A binder for this site on a Rha family transcriptional regulator from Alcaligenaceae faces a mixed chemical problem. Glutamates, aromatic rings and basic side chains lie close together, so covering the hydrophobic surface also means accommodating the charges around it. All structures and binding changes here reflect a prediction model's assessment of each interface, not measurements.

The target sequence: MHDSKLIDALGGTVEVAELCELTTGAVSQWRINGIPKGWKRFFRSHRPDVYQAWEGSMLPSQTMGPPAAGRNHA

The starting antibody Fv: VH: QVQLKESGPGLVQPSQTLSLTCTVSGFSLTKHSVNWVRQATGRGLEWMGGVMRKGVEVYNSALKSRLTITRDTSKSQVFLKMHSLQSEDTATYYCARLPPQGQDRKGGNYAWGQGTTVTVSS VL: DIQMTQSPASLSASLGETVTIECRASEDIDDDLAWYQQKPGKSPQLLIYNADNLHTGVPSRFSGSGSGTQYSLKINSLQSEDVASYFCQHYFALPYTFGGGTKLELK

Modelled complex:
């Protein structure tokens, strides 16, 4: 899941959960289901260098898995 | 237990800067976000912005150009400064501990302050 | 920005009636929705969070329901102390936005 790599780049499950005021379980589910759209927008604004580096690692030559958004399957 | 209280001037003149203080008790600013919400007659409730537990400031884009939210965690205070006041900024201003974005958060003692009324008169 | 459309804008009902207030979001907000009660001269008070979770101390005659873009607040067996304005609010993404409110009065 490409979103799992963004969570790692932001500092991992514990750090992201602390930032977002969420449980580590909630952020761990994001690794499976994808990061919610609202939180992705926040991370793009708050950590643009990290987000841009992650976004660039998804160049067109990479095969994208099936789409997953956070919380859309909760 | 969780309490928030707004303080500041009740009357300000157009073009001046509004300064408000939110004093909190029953929780630590390092663990919970605090938000500012205002309520004007005829415009309802408007989320202005807030400060997250790690000190990250978030703003409503409609107000961002003239709004600054800061905090002093050692005094348990959150501050609002807003420049270039106009008559449409007349409102009751609340600080509040609102439900944060997302699910699966620890249950919270969410609360609003009593509000402070600010009148902008020419 | 996600717009919250609340209906009706005002409502009159008798003691003991069941009333329902509607809230529609302009996009899916994944149950990140709160309901507030505001009595005249007072600050808003949280009733429901996460669409259907009753906040501590709120009477069980209040309930929330809905999903996706459509949400409802229900008040069973209306009491005189329920005369207030009611607001929905989403917290799915920034900025947070509120419905326009519903003023509830007794007949």
């Amino acid at each position: 899941m490409h979103d799992s790599k963004l969570i790692d780049a932001l500092g991992g499950t514990v750090e992201v959960a602390e930032l977002c005021e969420l449980t580590t379980g909630a952020v761990s589910q994001w690794r499976i289901n994808g990061i919610p759209k609202g939180w992705k927008r926040f991370f793009r604004s708050h950590r643009p260098d990290v987000y841009q580096a992650w976004e660039g690692s998804m160049l067109p030559s990479q095969t994208m898995g099936p789409p997953a958004a956070g919380r859309n399957h909760a | 237990q969780v309490q928030l209280k707004e303080s500041g001037p009740g009357l300000v003149q157009p073009s001046q800067t509004l300064s408000l203080t939110c004093t909190v008790s029953g929780f630590s600013l390092t663990k919970h976000s605090v938000n500012w919400v205002r309520q004007a007659t005829g415009r309802g409730l408007e989320w202005m912005g807030g400060v997250m537990r790690k000190g990250v400031e978030v703003y409503n884009s409609a107000l961002k150009s003239r709004l600054t939210i800061t905090r002093d965690t050692s005094k348990s205070q959150v501050f609002l400064k807003m420049h270039s006041l106009q008559s449409e900024d007349t409102a009751t201003y609340y600080c509040a501990r609102l439900p944060p974005q997302g699910q699966d958060r620890k249950g919270g003692n969410y609360a609003w302050g009593q509000g402070t009324t600010v009148t902008v008169s020419s | 920005d996600i717009q919250m459309t609340q209906s009706p804008a005002s409502l009159s009902a008798s003691l003991g009636e069941t009333v329902t207030i509607e809230c529609r979001a302009s996009e899916d907000i994944d149950d990140d929705l709160a309901w507030y009660q505001q009595k005249p001269g007072k600050s808003p008070q949280l009733l429901i969070y996460n669409a259907d979770n009753l906040h501590t101390g709120v009477p069980s005659r209040f309930s929330g329901s809905g999903s996706g873009t459509q949400y409802s607040l229900k008040i069973n067996s209306l009491q005189s102390e329920d005369v207030a304005s009611y607001f929905c609010q989403h917290y799915f993404a920034l900025p947070y936005t509120f419905g326009g409110g519903t003023k509830l009065e007794l007949k």

Numbering runs sequentially along each chain. Antibody residues are marked HC (heavy chain) or LC (light chain), and unmarked residues belong to the target. Each design was made from and compared with the reference, the best design so far, which at first was the starting Fv.

The first design combined HC Ser33Lys in CDR-H1 with HC Arg53Tyr in CDR-H2. The serine had hydrogen-bonded to Glu21 through side chain and backbone. The arginine had lain against Glu18 and Glu21, forming a salt bridge and a backbone hydrogen bond with Glu18. The pair was predicted to diminish binding sharply. The model could not place the antibody reliably, and either edit might have been responsible.

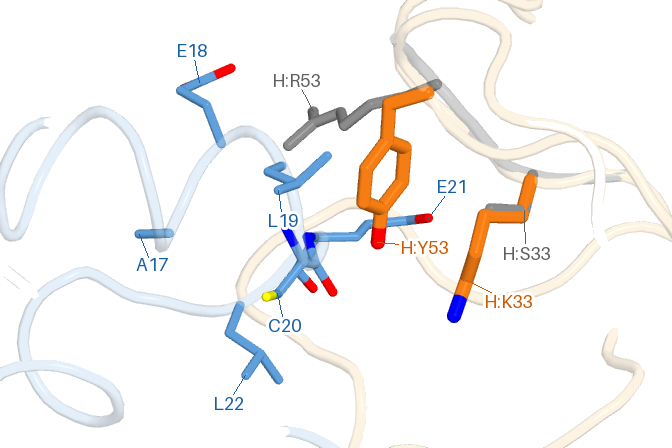
HC Ser33Lys and HC Arg53Tyr near Glu18 and Glu21, with old side chains gray, new ones orange and target residues blue. These views use one predicted model apiece and draw its polar contacts as dashes; the text follows the consensus of the predictions, so the two can differ.

HC Gly102Val added a branched side chain to CDR-H3, where glycine had only grazed Leu22 and Trp39. It was expected to hurt binding. Valine packed against Leu22 and Thr23, but the antibody shifted: HC His32 lost its hydrogen bond to Glu21, and HC Met52 traded Leu19 and Phe42 for Cys20 and Glu21. Making room for valine may have cost more than its packing returned.

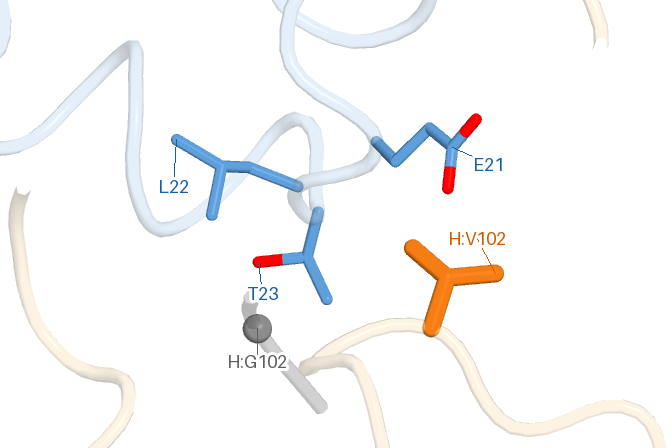
HC Gly102Val beside Glu21, Leu22 and Thr23.

HC Arg53Leu, HC Gln101Lys and LC Glu27Gln came together. They replaced the arginine paired with Glu18, a CDR-H3 glutamine resting on Trp39, and a CDR-L1 glutamate with no stable contact. This design was much less likely to bind, by the model, and had no dependable pose. Losing the salt bridge was one plausible cause, though the edits could not be separated.

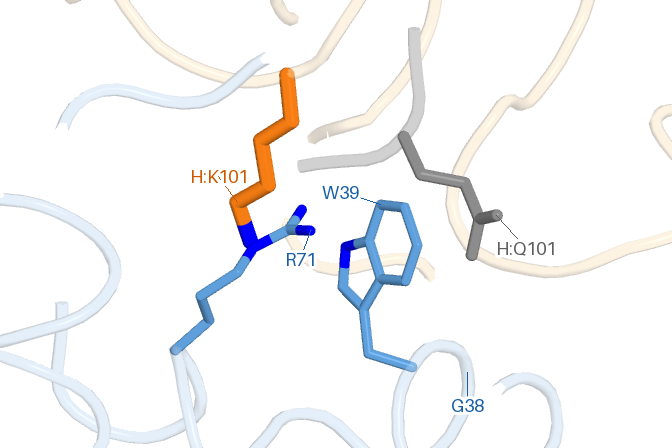
HC Gln101Lys near Gly38 and Trp39.

Another design enlarged side chains with HC Lys54Arg, HC Val56Phe and HC Gly102Ser. In CDR-H2, the lysine had paired with Glu15 and touched Leu19, while the valine had sat against Phe42 and His46. The glycine had made only glancing contact. Predicted binding fell steeply. Crowding was conceivable, but no trustworthy pose emerged to show it.

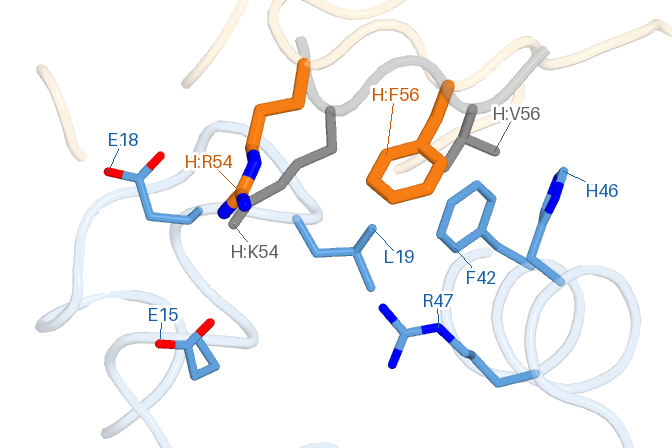
HC Lys54Arg and HC Val56Phe near Glu15, Leu19, Phe42 and His46.

HC Arg53Phe, on its own, put an aromatic ring in place of the arginine that had spanned Glu18 and Glu21. It was expected to hurt binding badly, and the model found no convincing arrangement. Here one position accounted for the loss. Phenylalanine offers neither positive charge nor side-chain hydrogen bonds, which probably made it a poor neighbor for the carboxylates.

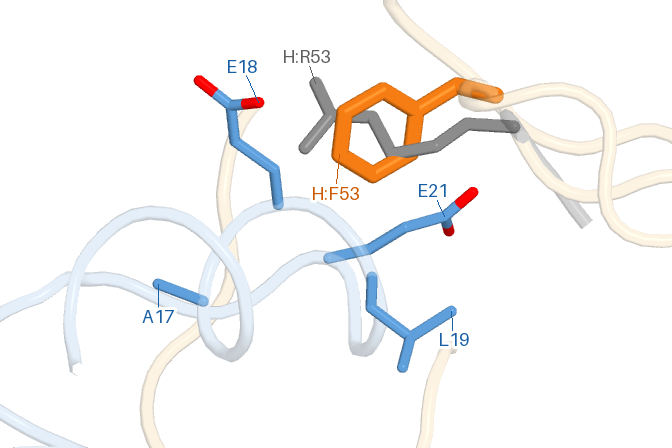
HC Arg53Phe beside Glu18, Leu19 and Glu21.

HC Arg53Tyr returned, now with HC Ser33Thr and LC Asp32Ile. The serine and arginine had engaged the glutamates, whereas the CDR-L1 aspartate had had no lasting partner. The combination was predicted to diminish binding. Threonine kept serine's hydrogen bonds to Glu21, and isoleucine stayed out of contact. Tyrosine packed on Glu18, Leu19 and Glu21 without arginine's polar bonds, while HC His32 and HC Met52 let go of Glu21 and Leu19, respectively. A ring could thus fit, but its packing seemed a poor substitute for charge pairing.

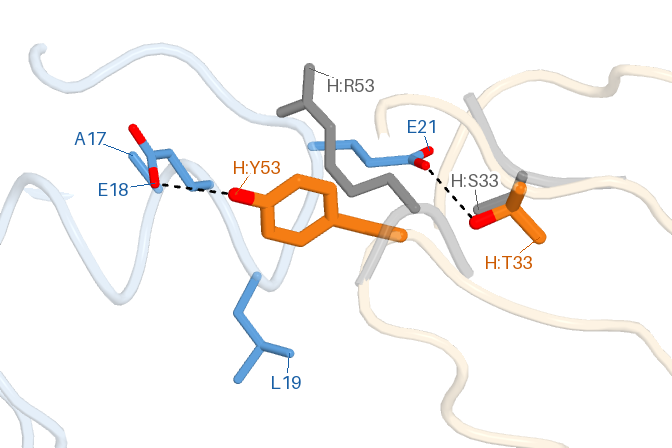
HC Ser33Thr and HC Arg53Tyr near Glu18, Leu19 and Glu21.

HC Gly102Trp installed the largest side chain where glycine had brushed Leu22 and Trp39. By the model, the design was less likely to bind. Tryptophan lay against Glu21, and their backbones formed a hydrogen bond. The pose moved, however, separating HC His32 from Glu21, HC Lys54 from Leu19 and HC Gln101 from Trp39. As with valine, local gains apparently disturbed the wider fit.

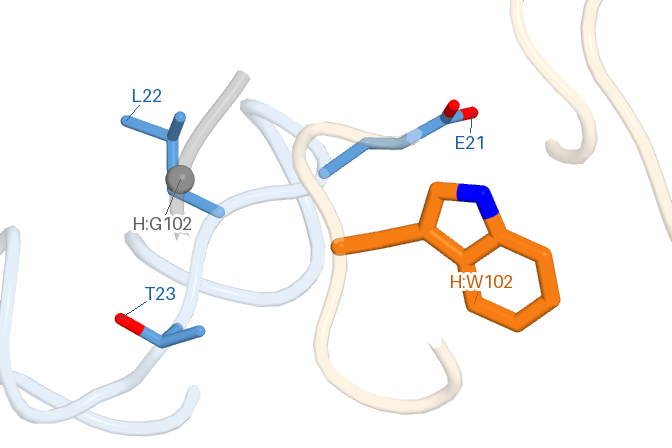
HC Gly102Trp alongside Glu21, Leu22 and Thr23.

HC Gly102Pro was tried with HC Lys106Ser and LC Asp30Glu. Of the old residues, only the glycine had made even a light contact worth noting, with Leu22 and Trp39. The model predicted greatly diminished binding and gave no reliable pose. Proline restricts the backbone and could have distorted CDR-H3, although its effect was not isolated.

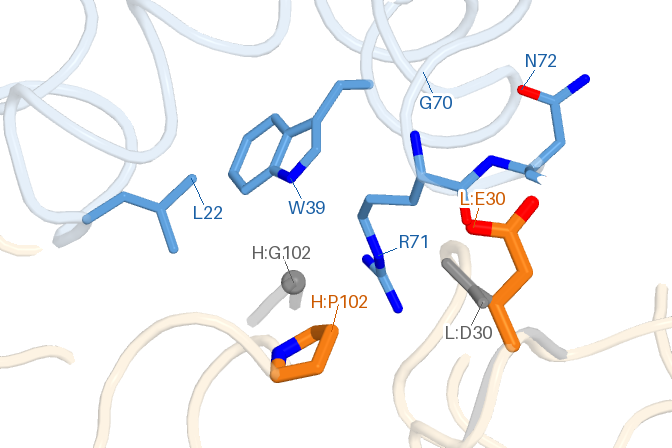
HC Gly102Pro and LC Asp30Glu, with target residues including Leu22, Trp39 and Arg71.

HC His32Asn and HC Gln101Ala changed a CDR-H1 histidine hydrogen-bonded to Glu21 and the glutamine resting on Trp39. Together they were expected to hurt binding. Asparagine found no stable partner, and alanine merely skimmed Glu21 and Leu22. In the shifted pose, HC Val56 reached Leu19, but HC Arg53 lost its bond to the Glu18 backbone. The smaller residues may have left contacts unreplaced, with neither clearly to blame.

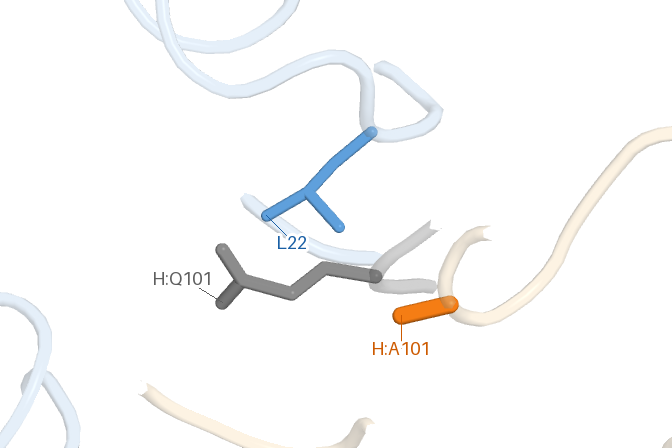
HC Gln101Ala near Leu22.

HC Asp104Ile swapped charge for hydrophobic bulk at a CDR-H3 position that had touched Ala26. Predicted binding was essentially unchanged, and the reference was kept. Isoleucine made no persistent contact, suggesting that the touch on Ala26 had contributed little.

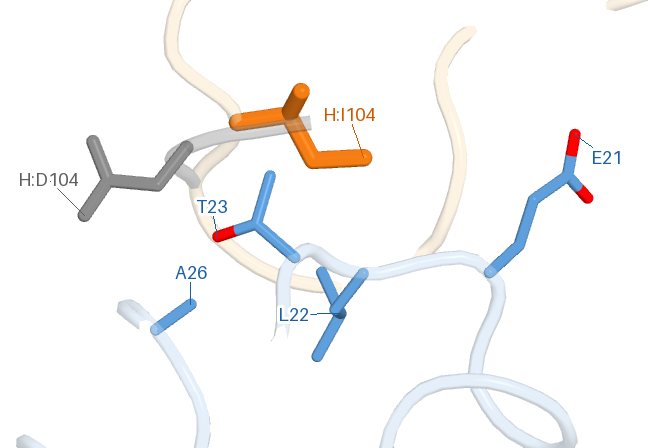
HC Asp104Ile near Thr23 and Ala26.

LC Asp30Phe placed a ring in CDR-L1, where aspartate had not steadily touched the target. The edit was predicted to diminish binding. Phenylalanine just reached Asn33, and the antibody shifted. HC Met52 left Phe42 for Cys20 and Glu21, HC Arg53 moved its backbone-related bonding from Glu18 to Glu21, and HC His32 lost Glu21. The ring's faint contact did little to explain these distant changes.

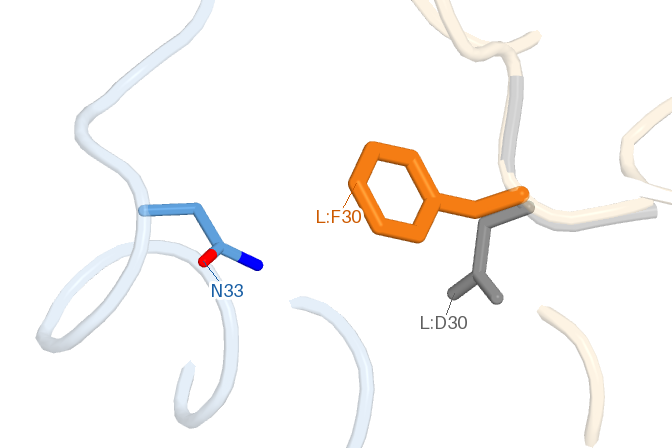
LC Asp30Phe near Asn33.

HC Arg53His and LC Glu27Asp shortened the arginine paired with Glu18 and a glutamate without a regular partner. The result was far less likely to bind, by the model, which settled on no credible pose. Histidine is mostly uncharged at neutral pH, so its failure to replace the salt bridge would fit the other edits there.

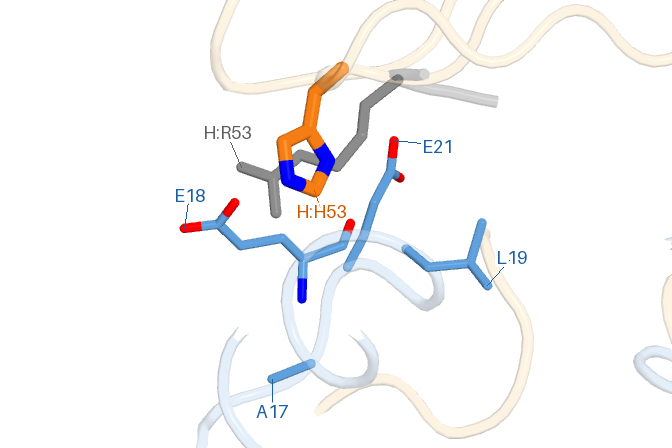
HC Arg53His beside Glu18 and Glu21.

HC Pro100Arg in CDR-H3 was paired with LC Asp52Asn in CDR-L2. The proline had grazed Glu21, and the aspartate had made no stable contact. The pair was predicted to boost binding, and both edits entered the reference. Arginine packed against Glu21 and hydrogen-bonded to its backbone, while neighboring HC Gln101 gained contact with Gly38 and a bond to the Trp39 backbone. Asparagine stayed clear. A long, positive side chain plausibly suited this acidic spot, though both edits also made the antibody more positive and neither was tested alone.

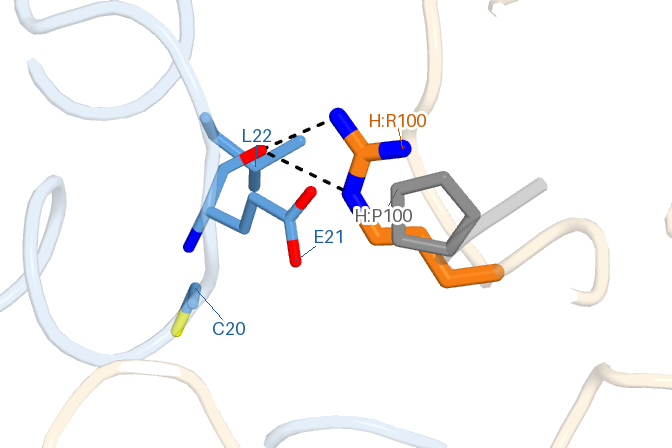
HC Pro100Arg beside Cys20, Glu21 and Leu22.

LC Glu27Phe replaced a glutamate that, in the new reference, formed a salt bridge with Arg41. It was expected to hurt binding severely. Phenylalanine found no partner, and the pose shifted, costing HC His32 and HC Ser33 hydrogen bonds to Glu21 even as CDR-H2 gained contacts there. The salt bridge may have been steadying the light chain in that arrangement.

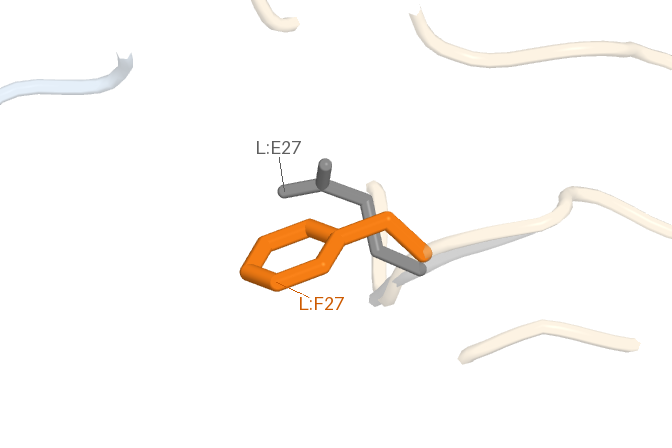
LC Glu27Phe, with no target residue close enough to be drawn.

HC Arg53Ile, HC Gly102Asn and LC Phe92Gln altered the arginine paired with Glu18, the glycine grazing Leu22, and a CDR-L3 ring lying on Lys37. Binding was predicted to diminish greatly. Isoleucine packed on Glu21 and bonded to it through its backbone, while asparagine and glutamine only brushed Thr23 and Trp39, respectively. The antibody shifted, and CDR-H1 lost bonds to Glu21. HC Lys54 took up a salt bridge with Glu18, apparently too little to offset the combined losses.

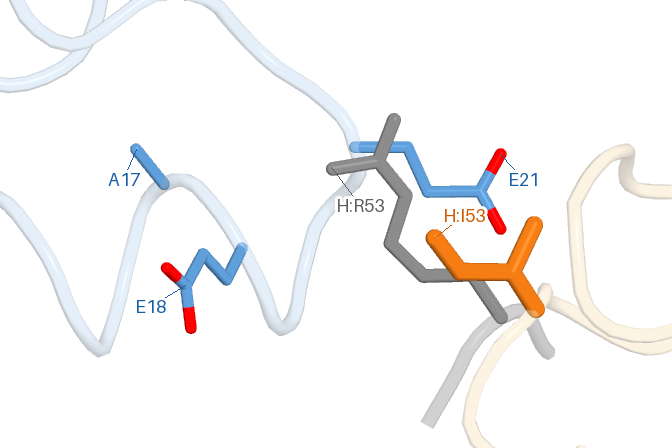
HC Arg53Ile near Ala17, Glu18 and Glu21.

LC Ala93Asp introduced a carboxylate into CDR-L3, where alanine had lightly touched Gly38 and Arg41. It was expected to help binding and was carried into the reference. Aspartate packed on Pro36 and Gly38 and hydrogen-bonded to the backbone of Lys37, Gly38 and Trp39. Backbone NH groups at the start of a helix are often unpaired and carry partial positive charge, which probably suited it. The pose shifted too: HC His32 left Glu21, and HC Met52 exchanged Trp39 for Cys20 and Glu21. Similar changes had accompanied predicted losses, so a shift was not harmful in itself.

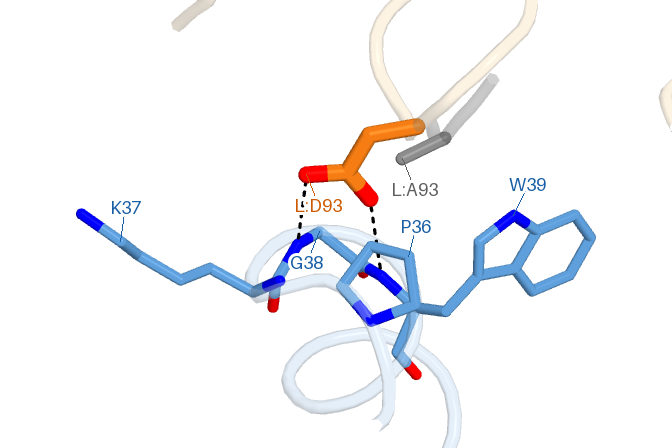
LC Ala93Asp beside Pro36, Lys37, Gly38 and Trp39.

HC Gln101Gly, HC Gln103Arg and LC Tyr96Phe followed. HC Gln101 by then only skimmed Leu22, Trp39 and their surroundings, HC Gln103 grazed Thr23, and the CDR-L3 tyrosine grazed Trp39. This design was more likely to bind, by the model, and became the reference. Glycine and arginine made only faint contacts, but phenylalanine packed on Trp39. LC Phe92 gained a backbone hydrogen bond to Trp39 and LC Leu94 reached Phe42, while HC Ser33 and HC Arg100 each lost a hydrogen bond to Glu21. Removing the hydroxyl and the glutamine side chain may have let CDR-L3 sit closer, though no edit could be credited alone.

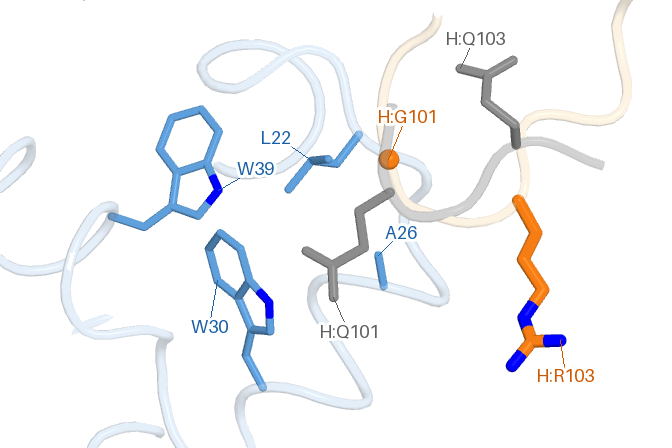
HC Gln101Gly and HC Gln103Arg near Leu22, Ala26, Trp30 and Trp39.

That design was the best overall, with a confidently modelled interface and predicted binding far above the start. It carried HC Pro100Arg, HC Gln101Gly, HC Gln103Arg, LC Asp52Asn, LC Ala93Asp and LC Tyr96Phe.

Its sequence: VH: QVQLKESGPGLVQPSQTLSLTCTVSGFSLTKHSVNWVRQATGRGLEWMGGVMRKGVEVYNSALKSRLTITRDTSKSQVFLKMHSLQSEDTATYYCARLPRGGRDRKGGNYAWGQGTTVTVSS VL: DIQMTQSPASLSASLGETVTIECRASEDIDDDLAWYQQKPGKSPQLLIYNANNLHTGVPSRFSGSGSGTQYSLKINSLQSEDVASYFCQHYFDLPFTFGGGTKLELK

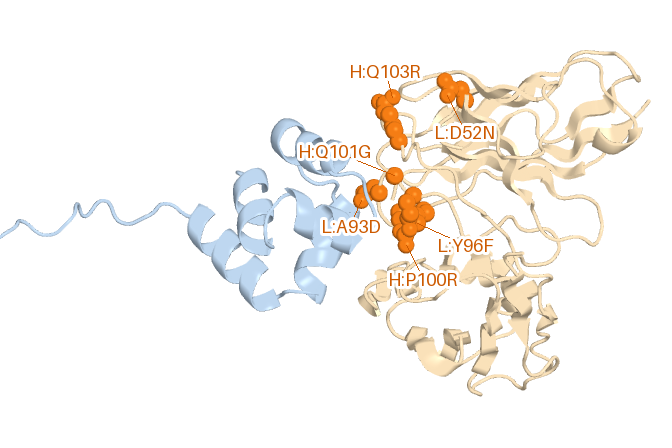
The final complex, with the target pale blue, the antibody pale orange and side chains that differ from the start as orange spheres.

The predictions favored meeting the target's acidic patch with long, positive side chains. HC Arg53 and HC Arg100 both ended in salt bridges with Glu21, supported by a hydrogen bond from HC Ser33, while HC Lys54 lay against Glu18. The backbone around Gly38 and Trp39 favored a short carboxylate, LC Asp93. The hydrophobic surface was covered by nonpolar residues: HC Met52 and HC Val56 on Leu19, HC Val56, HC Val58 and LC Leu94 on Phe42, and LC Leu94 and LC Phe96 on Trp39.

The predictions argued against replacing HC Arg53, giving HC Gly102 a side chain, or exchanging the acidic LC Glu27 or LC Asp30 for phenylalanine. They favored matching charges and satisfying the target's backbone over adding bulk for an extra contact.